Engineer: The target's N-terminal methionine sits in the binding site, alongside two phenylalanines. The protein is ribosomal RNA large subunit methyltransferase H from Thermosipho melanesiensis.

Its sequence: MKIEVIVPGKISKHLKSAFDFYLDKLKRFCDLKISFVRLGGDINKTSKSVILNNEEKEILNKLKGRSFVLLDLYGKQIDSLEFSSLLKNKLLEGNLCFVIGGPLGISENLRRMSEKRISLSKLTFTHEMALILLLEQLFRGFKIINNEKYHY

The starting nanobody, numbered sequentially rather than by an antibody scheme: QVQLQESGGGLVQTGGSLRLSCKASGRTSGILIDAWSRQAPGKQREFVASIRVSTGAEYYSGSVKGRFTVSRDNAKETVYLQMNDLKPEDSAVYYCAALALKLVRSGKKMAVYWGRGTQVTVSS

Here is the predicted structure of the unmutated complex.
Amino acid sequence: MKIEVIVPGKISKHLKSAFDFYLDKLKRFCDLKISFVRLGGDINKTSKSVILNNEEKEILNKLKGRSFVLLDLYGKQIDSLEFSSLLKNKLLEGNLCFVIGGPLGISENLRRMSEKRISLSKLTFTHEMALILLLEQLFRGFKIINNEKYHY
Amino acid sequence: QVQLQESGGGLVQTGGSLRLSCKASGRTSGILIDAWSRQAPGKQREFVASIRVSTGAEYYSGSVKGRFTVSRDNAKETVYLQMNDLKPEDSAVYYCAALALKLVRSGKKMAVYWGRGTQVTVSS
Repeated sequence: MKIEVIVPGKISKHLKSAFDFYLDKLKRFCDLKISFVRLGGDINKTSKSVILNNEEKEILNKLKGRSFVLLDLYGKQIDSLEFSSLLKNKLLEGNLCFVIGGPLGISENLRRMSEKRISLSKLTFTHEMALILLLEQLFRGFKIINNEKYHY
Repeated sequence: QVQLQESGGGLVQTGGSLRLSCKASGRTSGILIDAWSRQAPGKQREFVASIRVSTGAEYYSGSVKGRFTVSRDNAKETVYLQMNDLKPEDSAVYYCAALALKLVRSGKKMAVYWGRGTQVTVSS
């Protein structure tokens, strides 16, 4: 079972251990690939529209026409049980791709192209924290699918 | 070995109905059949419907919502798919499924248990 997550940027050193922890925890559940793409520019020197357009190009190149689930602050807010059902249903199709926007969000074109838009919280997180939260929710989702307790 | 077996497929005219069922045989411990997928020739496998056994919550793809109903008889461990108002684009091999941990040499790894499939053909 293959899951890919496409996200602009990189994982910062101070978050690396949490990132690696969840990658390790997910090994028995799926073939997980994290695809980091180039940031669209320096937010202090480049307009938001140019940055989002550049990131759109990088994301589309990695997607190669595949459908994807977008993590979007204004997407449908779902709980962990709903997320586990989304995860199961998508994996029964053979693969699943998530997209996380960069520091300034996601282009409107990518938002329209997404198969689904979901929100993990009304709170705003950095894209790196959103990646960590997605990995934790993936782990929790697989635990729910296998009837494993949440509080291990 | 575990085997999942669908039944109830066949040929039906547009607007007709079929009811599929699926059950497991062999070593069924830890296998929870709760989902349906389908695959037409030359197309990718697509999710059709699933049911969360613990709550009874039902989930459908957009292409079948309102026309298909998934259900489960927990005592018989049998999953059903009632297909109403069938259209030619519903023609496919239908598979029941369970997503579970499977014992492999390196421990346990997540896998999908697929049924053998049943053909559904909807004529115009």

Analyst: Every structure and outcome here is predicted, not measured. The binder's CDR3 starts out covering target Met1, Phe29 and Phe142, while its CDR1, CDR2 and framework meet the helix carrying target Lys88 and Leu92.

Engineer: The first step changes binder Asp34 to Glu in CDR1, with Met110 to Leu and Val112 to Ile in CDR3. Asp34 salt-bridges target Lys88, Met110 covers target Met1, Phe29 and Phe142, and Val112 touches target Leu92. Does the variant bind more poorly, as my colleague thinks?

Analyst: No, it is predicted to bind more strongly, and becomes the working design. The pose shifts: Leu110 meets target Met1, Phe142 and Ile145, and Ile112 meets target Met1 and Leu91. Glu34 has no steady partner and CDR2 loses hydrogen bonds, but binder Leu32, Ile33 and Ala35 gain contacts. Better packing may outweigh the polar losses, though no single edit can be credited.

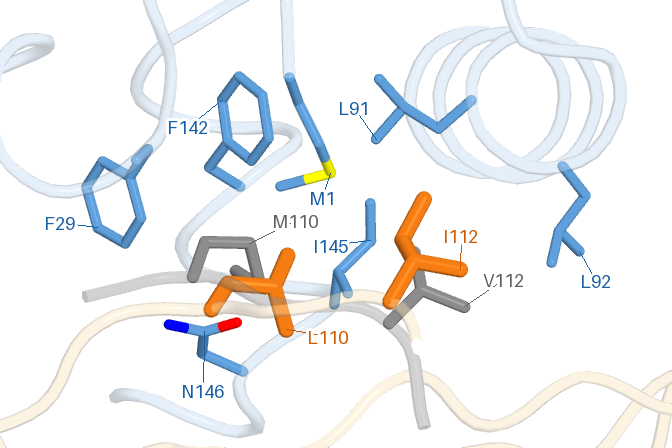
Met110 to Leu and Val112 to Ile, with old side chains gray, new ones orange, and target residues including Met1, Leu91 and Phe142 blue. Each close-up shows one of several predicted models, with close polar atoms joined by dashes; the description keeps to bonds found in a majority of the models.

Engineer: In CDR3, Leu101 grazes target Asn146 and Ser106 has no steady contact. With Leu101 to Asn and Ser106 to Gly, is binding tightened or loosened?

Analyst: Tightened, by the look of the prediction, and both edits stay. Asn101 hydrogen-bonds to target Asn146, Gly106 remains unengaged, and binder Leu110 gains a backbone hydrogen bond with target Arg28. Pairing two amides plausibly helps, though glycine could also let the loop settle.

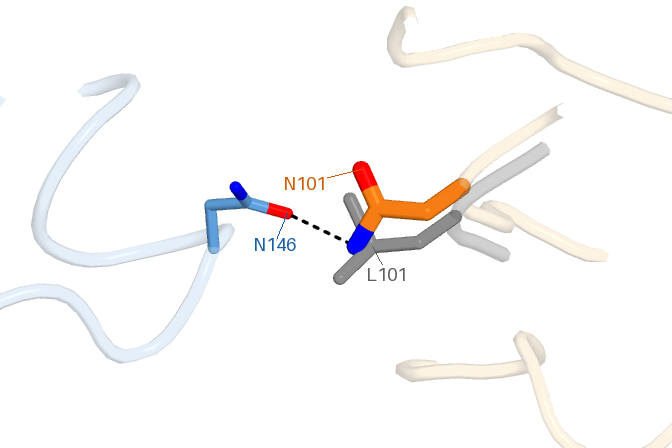
Leu101 to Asn beside target Asn146.

Engineer: In CDR1, Leu32 rests against target Asn146 and Ile33 against target Lys88. Say whether Leu32 to Tyr with Ile33 to Asp hurts or helps.

Analyst: It hurts predicted binding. Tyr32 hydrogen-bonds to the backbone of target Asn146 and Asp33 salt-bridges target Lys88, but binder Gln44, Ser50 and Asn101 lose their hydrogen bonds. The new polar groups may simply displace existing partners.

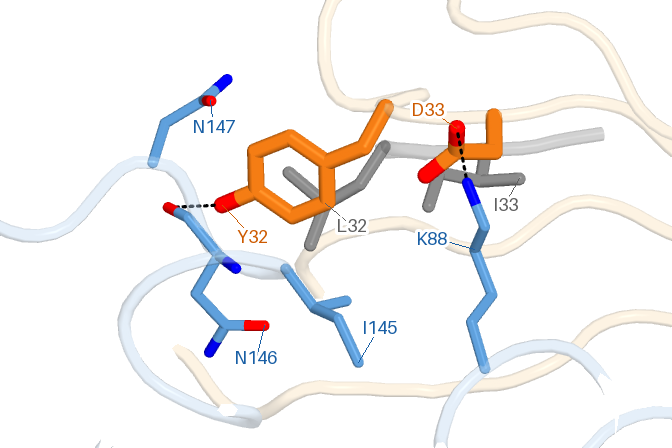
Leu32 to Tyr and Ile33 to Asp near target Lys88, Asn146 and Asn147.

Engineer: Tyr59 in CDR2 brushes target Ser85 and Lys88, while Asn101 bonds to target Asn146. How would you classify Tyr59 to Ile with Asn101 to Thr?

Analyst: Strongly affinity-reducing, as modelled. Ile59 keeps the same faint contacts, and Thr101 only skims target Asn146. Threonine may be too short for the hydrogen bond, although losing the tyrosine could matter too.

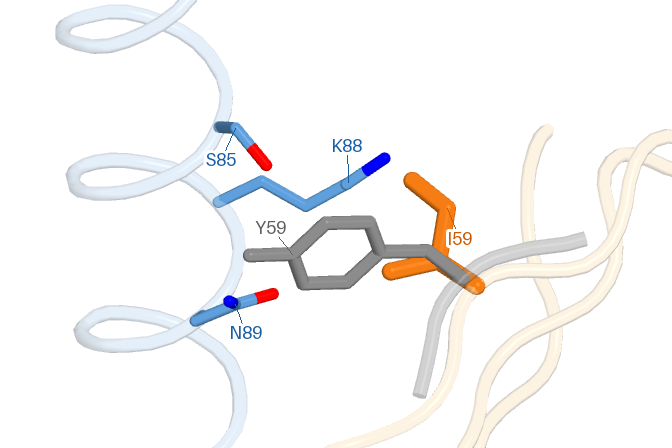
Tyr59 to Ile near target Ser85, Lys88 and Asn89.

Engineer: Ala35 in CDR1 lies against target Leu92. Would Ala35 to Pro, plus Tyr59 to Arg at that lightly touching CDR2 position, hurt the binder's grip?

Analyst: Yes, it is expected to weaken greatly, and no reliable pose emerges. Proline could distort the backbone, and arginine could repel target Lys88, but there are no contacts to check either idea against.

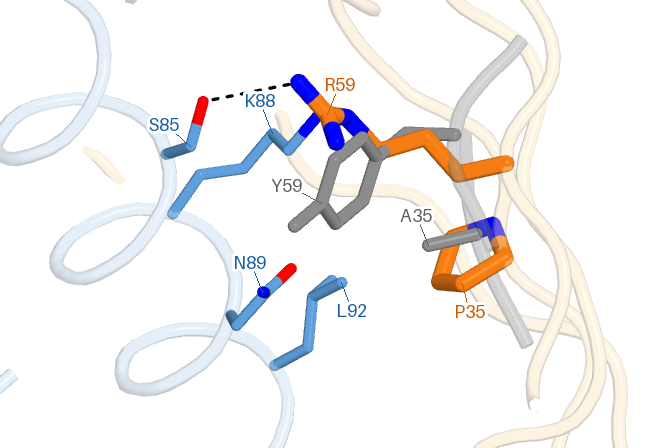
Tyr59 to Arg and Ala35 to Pro near target Ser85, Lys88 and Leu92.

Engineer: Arg52 in CDR2 hydrogen-bonds to the backbone of target Ile145, and Asn101 to target Asn146. What is the net effect of Arg52 to Thr with Asn101 to His?

Analyst: A net loss in computed binding. His101 keeps its hydrogen bond, but Thr52 instead touches target Glu148, and binder Leu99 leaves target Leu92. Threonine probably lacks the reach to replace arginine's backbone bond.

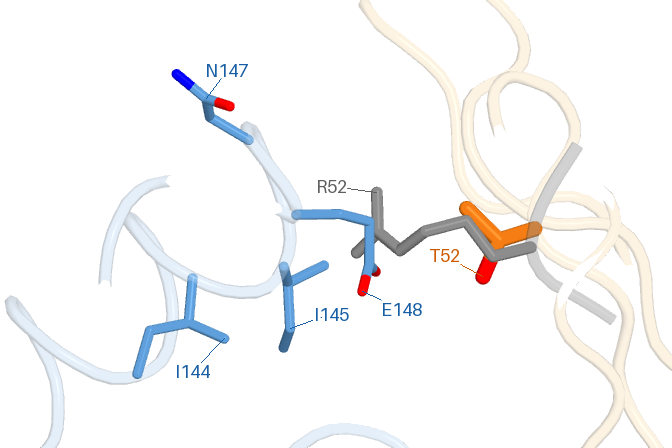
Arg52 to Thr near target Ile144, Ile145 and Glu148.

Engineer: Leu110 nestles among target Met1, Phe29 and Phe142, and Ala35 still touches target Leu92. Is my colleague right to expect poorer binding from Ala35 to Pro with Leu110 to Phe?

Analyst: Yes, far poorer in the prediction, with no dependable placement. Phenylalanine might crowd the patch, but both variants carrying Pro35 fare badly, so the proline alone could be responsible.

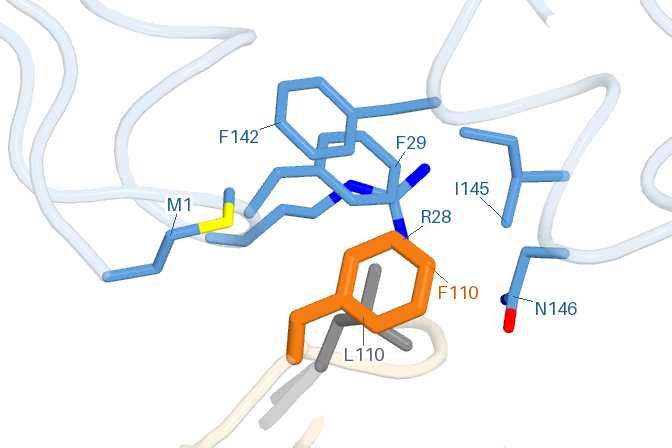
Leu110 to Phe near target Met1, Phe29 and Phe142.

Engineer: Ser50 in CDR2 hydrogen-bonds to target Lys88. With Ser50 to Val, and Leu110 to Arg at the hydrophobic patch, does binding tighten or loosen?

Analyst: It is predicted to loosen sharply, and the pose is uncertain. Valine's side chain cannot hydrogen-bond, and arginine would bring charge into a nonpolar site. Either could be costly.

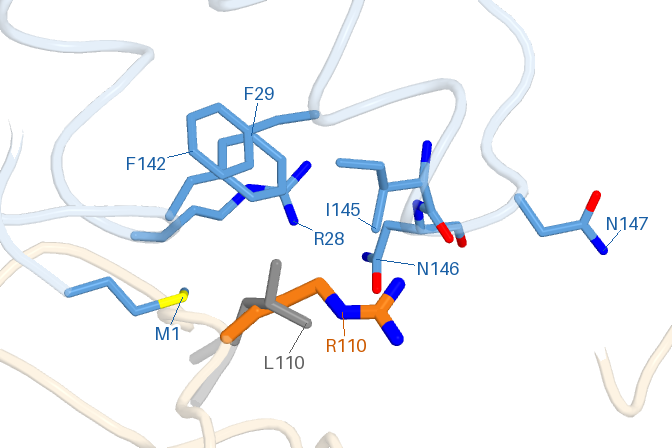
Leu110 to Arg, laid onto the working design's pose, near target Arg28, Phe29 and Phe142.

Engineer: Take Arg52 to Val and Leu110 to Glu, replacing the residues at target Ile145's backbone and the hydrophobic patch. Does that hurt or help?

Analyst: It hurts badly in the prediction, leaving no trustworthy pose. Burying a negative charge there seems no easier than burying a positive one, though removing Arg52 may contribute.

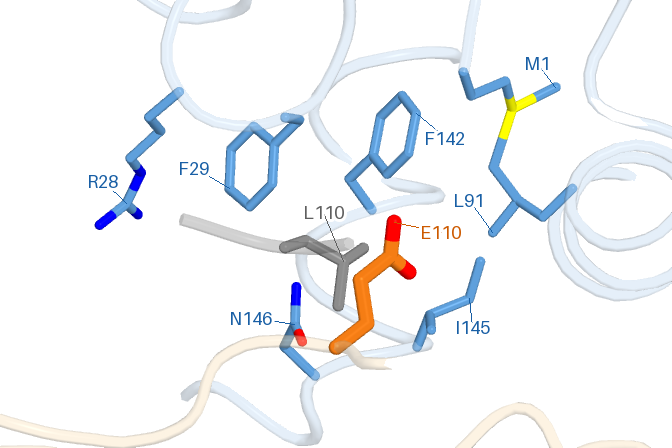
Leu110 to Glu near target Met1, Phe29 and Phe142.

Engineer: In CDR3, Leu99 touches target Leu92, while Lys109 lies along target Arg28 and salt-bridges target Asp31. Classify Leu99 to Thr with Lys109 to Gln.

Analyst: Affinity-reducing by a wide computed margin, and the binder cannot be placed reliably. Threonine offers less hydrophobic surface and glutamine has no charge, so two separate holds may weaken together.

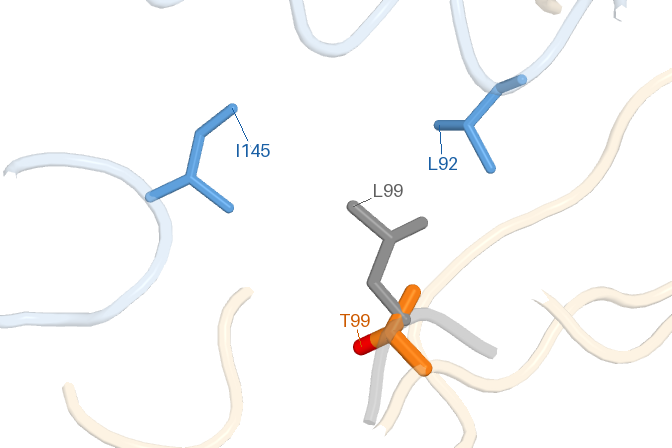
Leu99 to Thr, laid onto the working design's pose, near target Leu92 and Ile145.

Engineer: Leu32 still rests on target Asn146, and Leu99 on target Leu92. Would Leu32 to Asn with Leu99 to Ile hurt the grip?

Analyst: No, the predicted grip improves, and both edits join the working design. Asn32 stays against target Asn146 and adds a hydrogen bond to it. Ile99 retains target Leu92, though binder Gln44 loses its bond to target Ser67. A second amide partner for target Asn146 is a plausible reason, but isoleucine's share is not isolated.

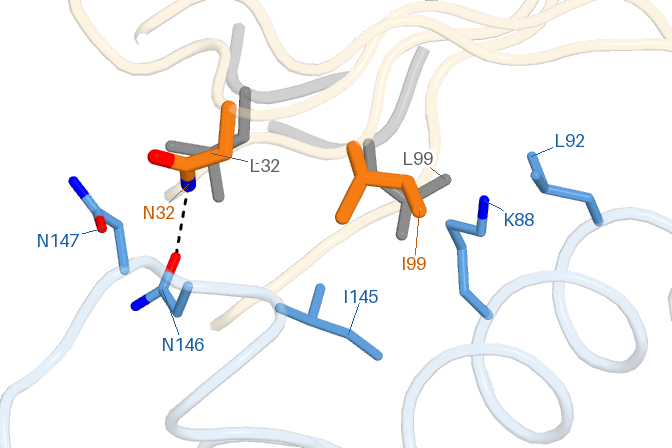
Leu32 to Asn and Leu99 to Ile near target Leu92 and Asn146.

Engineer: Ser50 bonds to target Lys88, Ser54 in CDR2 grazes target Asn147, and Lys109 pairs with target Asp31. What is the net effect of Ser50 to Glu, Ser54 to Val and Lys109 to Gln?

Analyst: A large predicted loss. Glu50 salt-bridges target Lys88, Val54 has no steady contact, and Gln109 keeps target Arg28 but loses the salt bridge. Binder Arg52 also loses a bond to target Ile144's backbone. Both Gln109 variants fare badly, suggesting that the lysine's charge matters, though neither tests it alone.

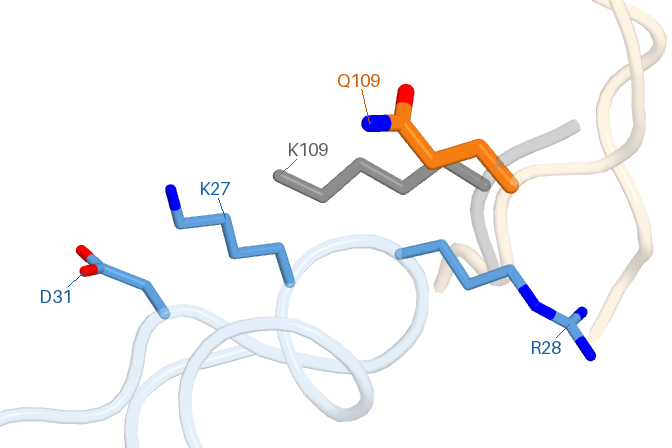
Lys109 to Gln near target Lys27, Arg28 and Asp31.

Engineer: Asn32 now bonds to target Asn146, and Leu110 occupies the hydrophobic patch. My colleague thinks Asn32 to Asp with Leu110 to His binds more poorly. Is that true?

Analyst: Yes, much more poorly by prediction, with no credible pose. Histidine's polar ring may suit the patch badly, and aspartate gives up asparagine's side-chain hydrogen-bond donor.

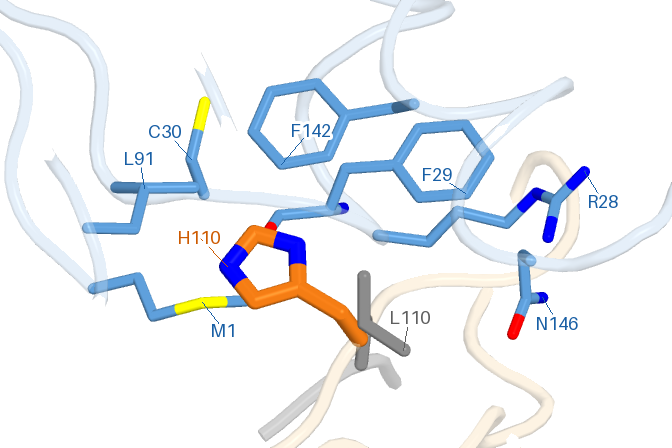
Leu110 to His, laid onto the working design's pose, near target Met1, Phe29 and Phe142.

Engineer: Consider Asn32 to Gln, Ser50 to Ala and Tyr59 to Arg. The old residues respectively bond to target Asn146, bond to target Lys88, and brush target Ser85 and Lys88. Tightened or loosened?

Analyst: Greatly loosened, as modelled. Gln32 only skims target Ile145 and Asn146, and Ala50 hardly reaches target Leu92. Arg59 hydrogen-bonds to target Ser85 but puts positive charge near target Lys88. Lost hydrogen bonds and repulsion probably combine.

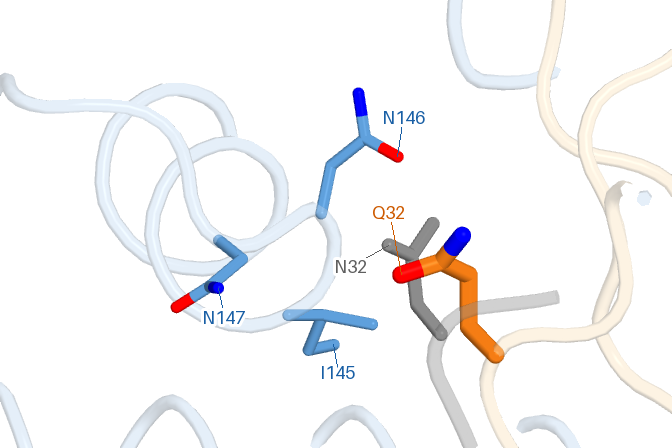
Asn32 to Gln near target Ile145, Asn146 and Asn147.

Engineer: Ile112 touches target Met1 and Leu91, beside the patch under Leu110. Does Leu110 to Arg with Ile112 to Leu hurt or help?

Analyst: It severely hurts predicted binding, and the pose is unresolved. With such a conservative companion edit, suspicion falls mainly on arginine's charge and length.

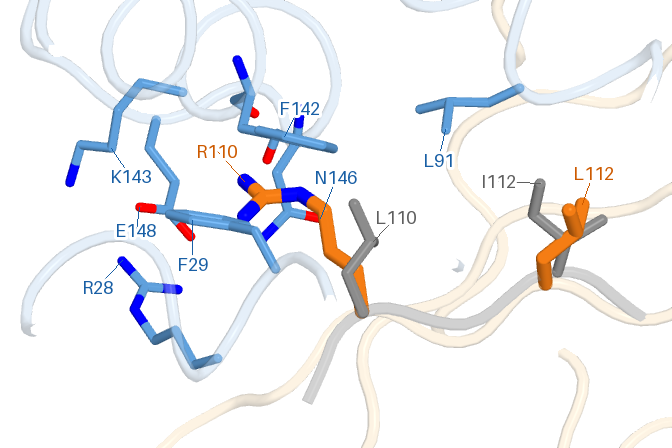
Leu110 to Arg and Ile112 to Leu, laid onto the working design's pose, near target Phe29, Leu91 and Phe142.

Engineer: Ser54 grazes target Asn147, and Leu110 covers target Met1, Phe29 and Phe142. Classify Ser54 to Leu with Leu110 to Gln.

Analyst: Strongly affinity-reducing in the prediction. Leu54 finds no steady partner, while Gln110 hydrogen-bonds to target Asn146 and the backbone of target Phe29. The pose shifts, and although binder Glu34 gains a salt bridge to target Lys88, binder Asn32 loses its hydrogen bond and Ile33 its packing. New polar contacts apparently cannot replace leucine's fit.

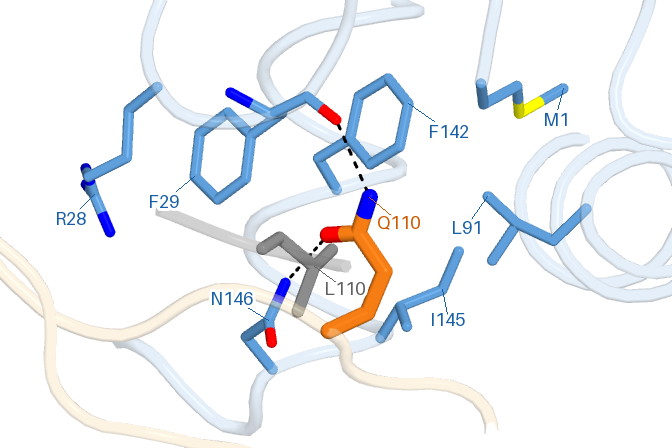
Leu110 to Gln near target Phe29, Phe142 and Asn146.

Engineer: Ile33 lies against target Lys88, and Tyr59 lightly touches that lysine and target Ser85. Would Ile33 to Thr with Tyr59 to Ile hurt the grip?

Analyst: Yes, predicted binding weakens greatly. Both new residues only graze target Lys88, and binder Arg52 comes near its like charge. Binder Asn32 and Ser50 lose hydrogen bonds, and Lys109 its salt bridge. Ile33 may brace the interface, but both Ile59 variants also fare badly, which tyrosine's faint contacts do not explain.

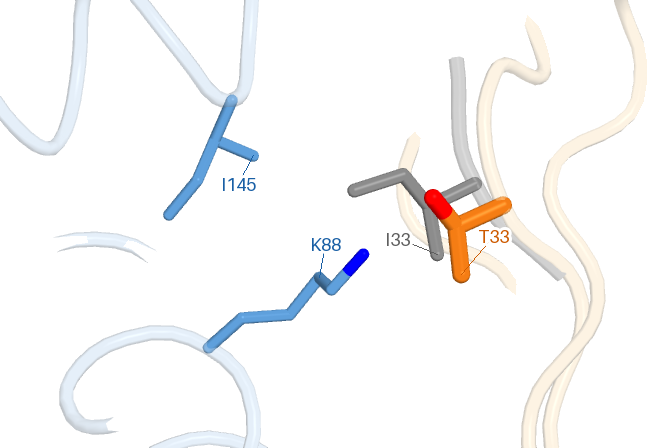
Ile33 to Thr near target Lys88 and Ile145.

Engineer: Which design comes out best overall?

Analyst: The working design carrying Leu32 to Asn, Asp34 to Glu, Leu99 to Ile, Leu101 to Asn, Ser106 to Gly, Met110 to Leu and Val112 to Ile. It is predicted to bind far better than the start, with a confidently modelled interface.

Its sequence: QVQLQESGGGLVQTGGSLRLSCKASGRTSGINIEAWSRQAPGKQREFVASIRVSTGAEYYSGSVKGRFTVSRDNAKETVYLQMNDLKPEDSAVYYCAAIANKLVRGGKKLAIYWGRGTQVTVSS

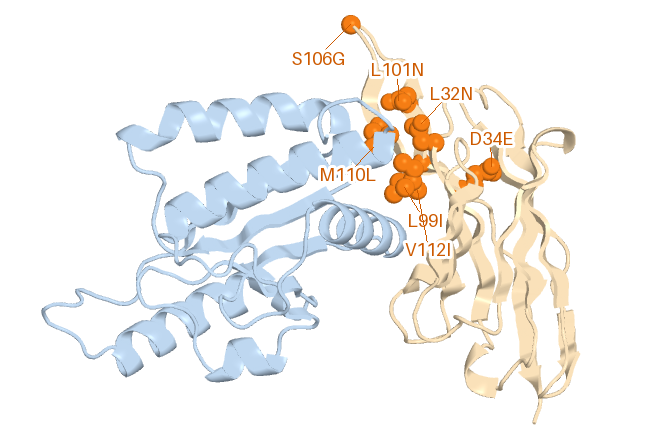
The whole final complex, with the target pale blue, the binder pale orange, and side chains that differ from the start as orange spheres.

Engineer: What does this target want from a binder?

Analyst: The predictions favor an aliphatic center: binder Leu110 on target Met1, Phe29 and Phe142, with Ile112 alongside, while binder Ala35, Phe47, Ile99 and Trp114 surround target Leu92. Around it they favor matched polar partners: asparagines at binder positions 32 and 101 for target Asn146, Lys109 for target Asp31, and Arg52 reaching the backbone of target Ile144 and Ile145. Target Lys88 is best served here by binder Ile33 and Ser50, with Tyr59 retained nearby.

They disfavor charged or polar side chains at binder position 110, proline at 35, and trading established contacts for a salt bridge to target Lys88. Because every step combines edits, each of these preferences remains an inference.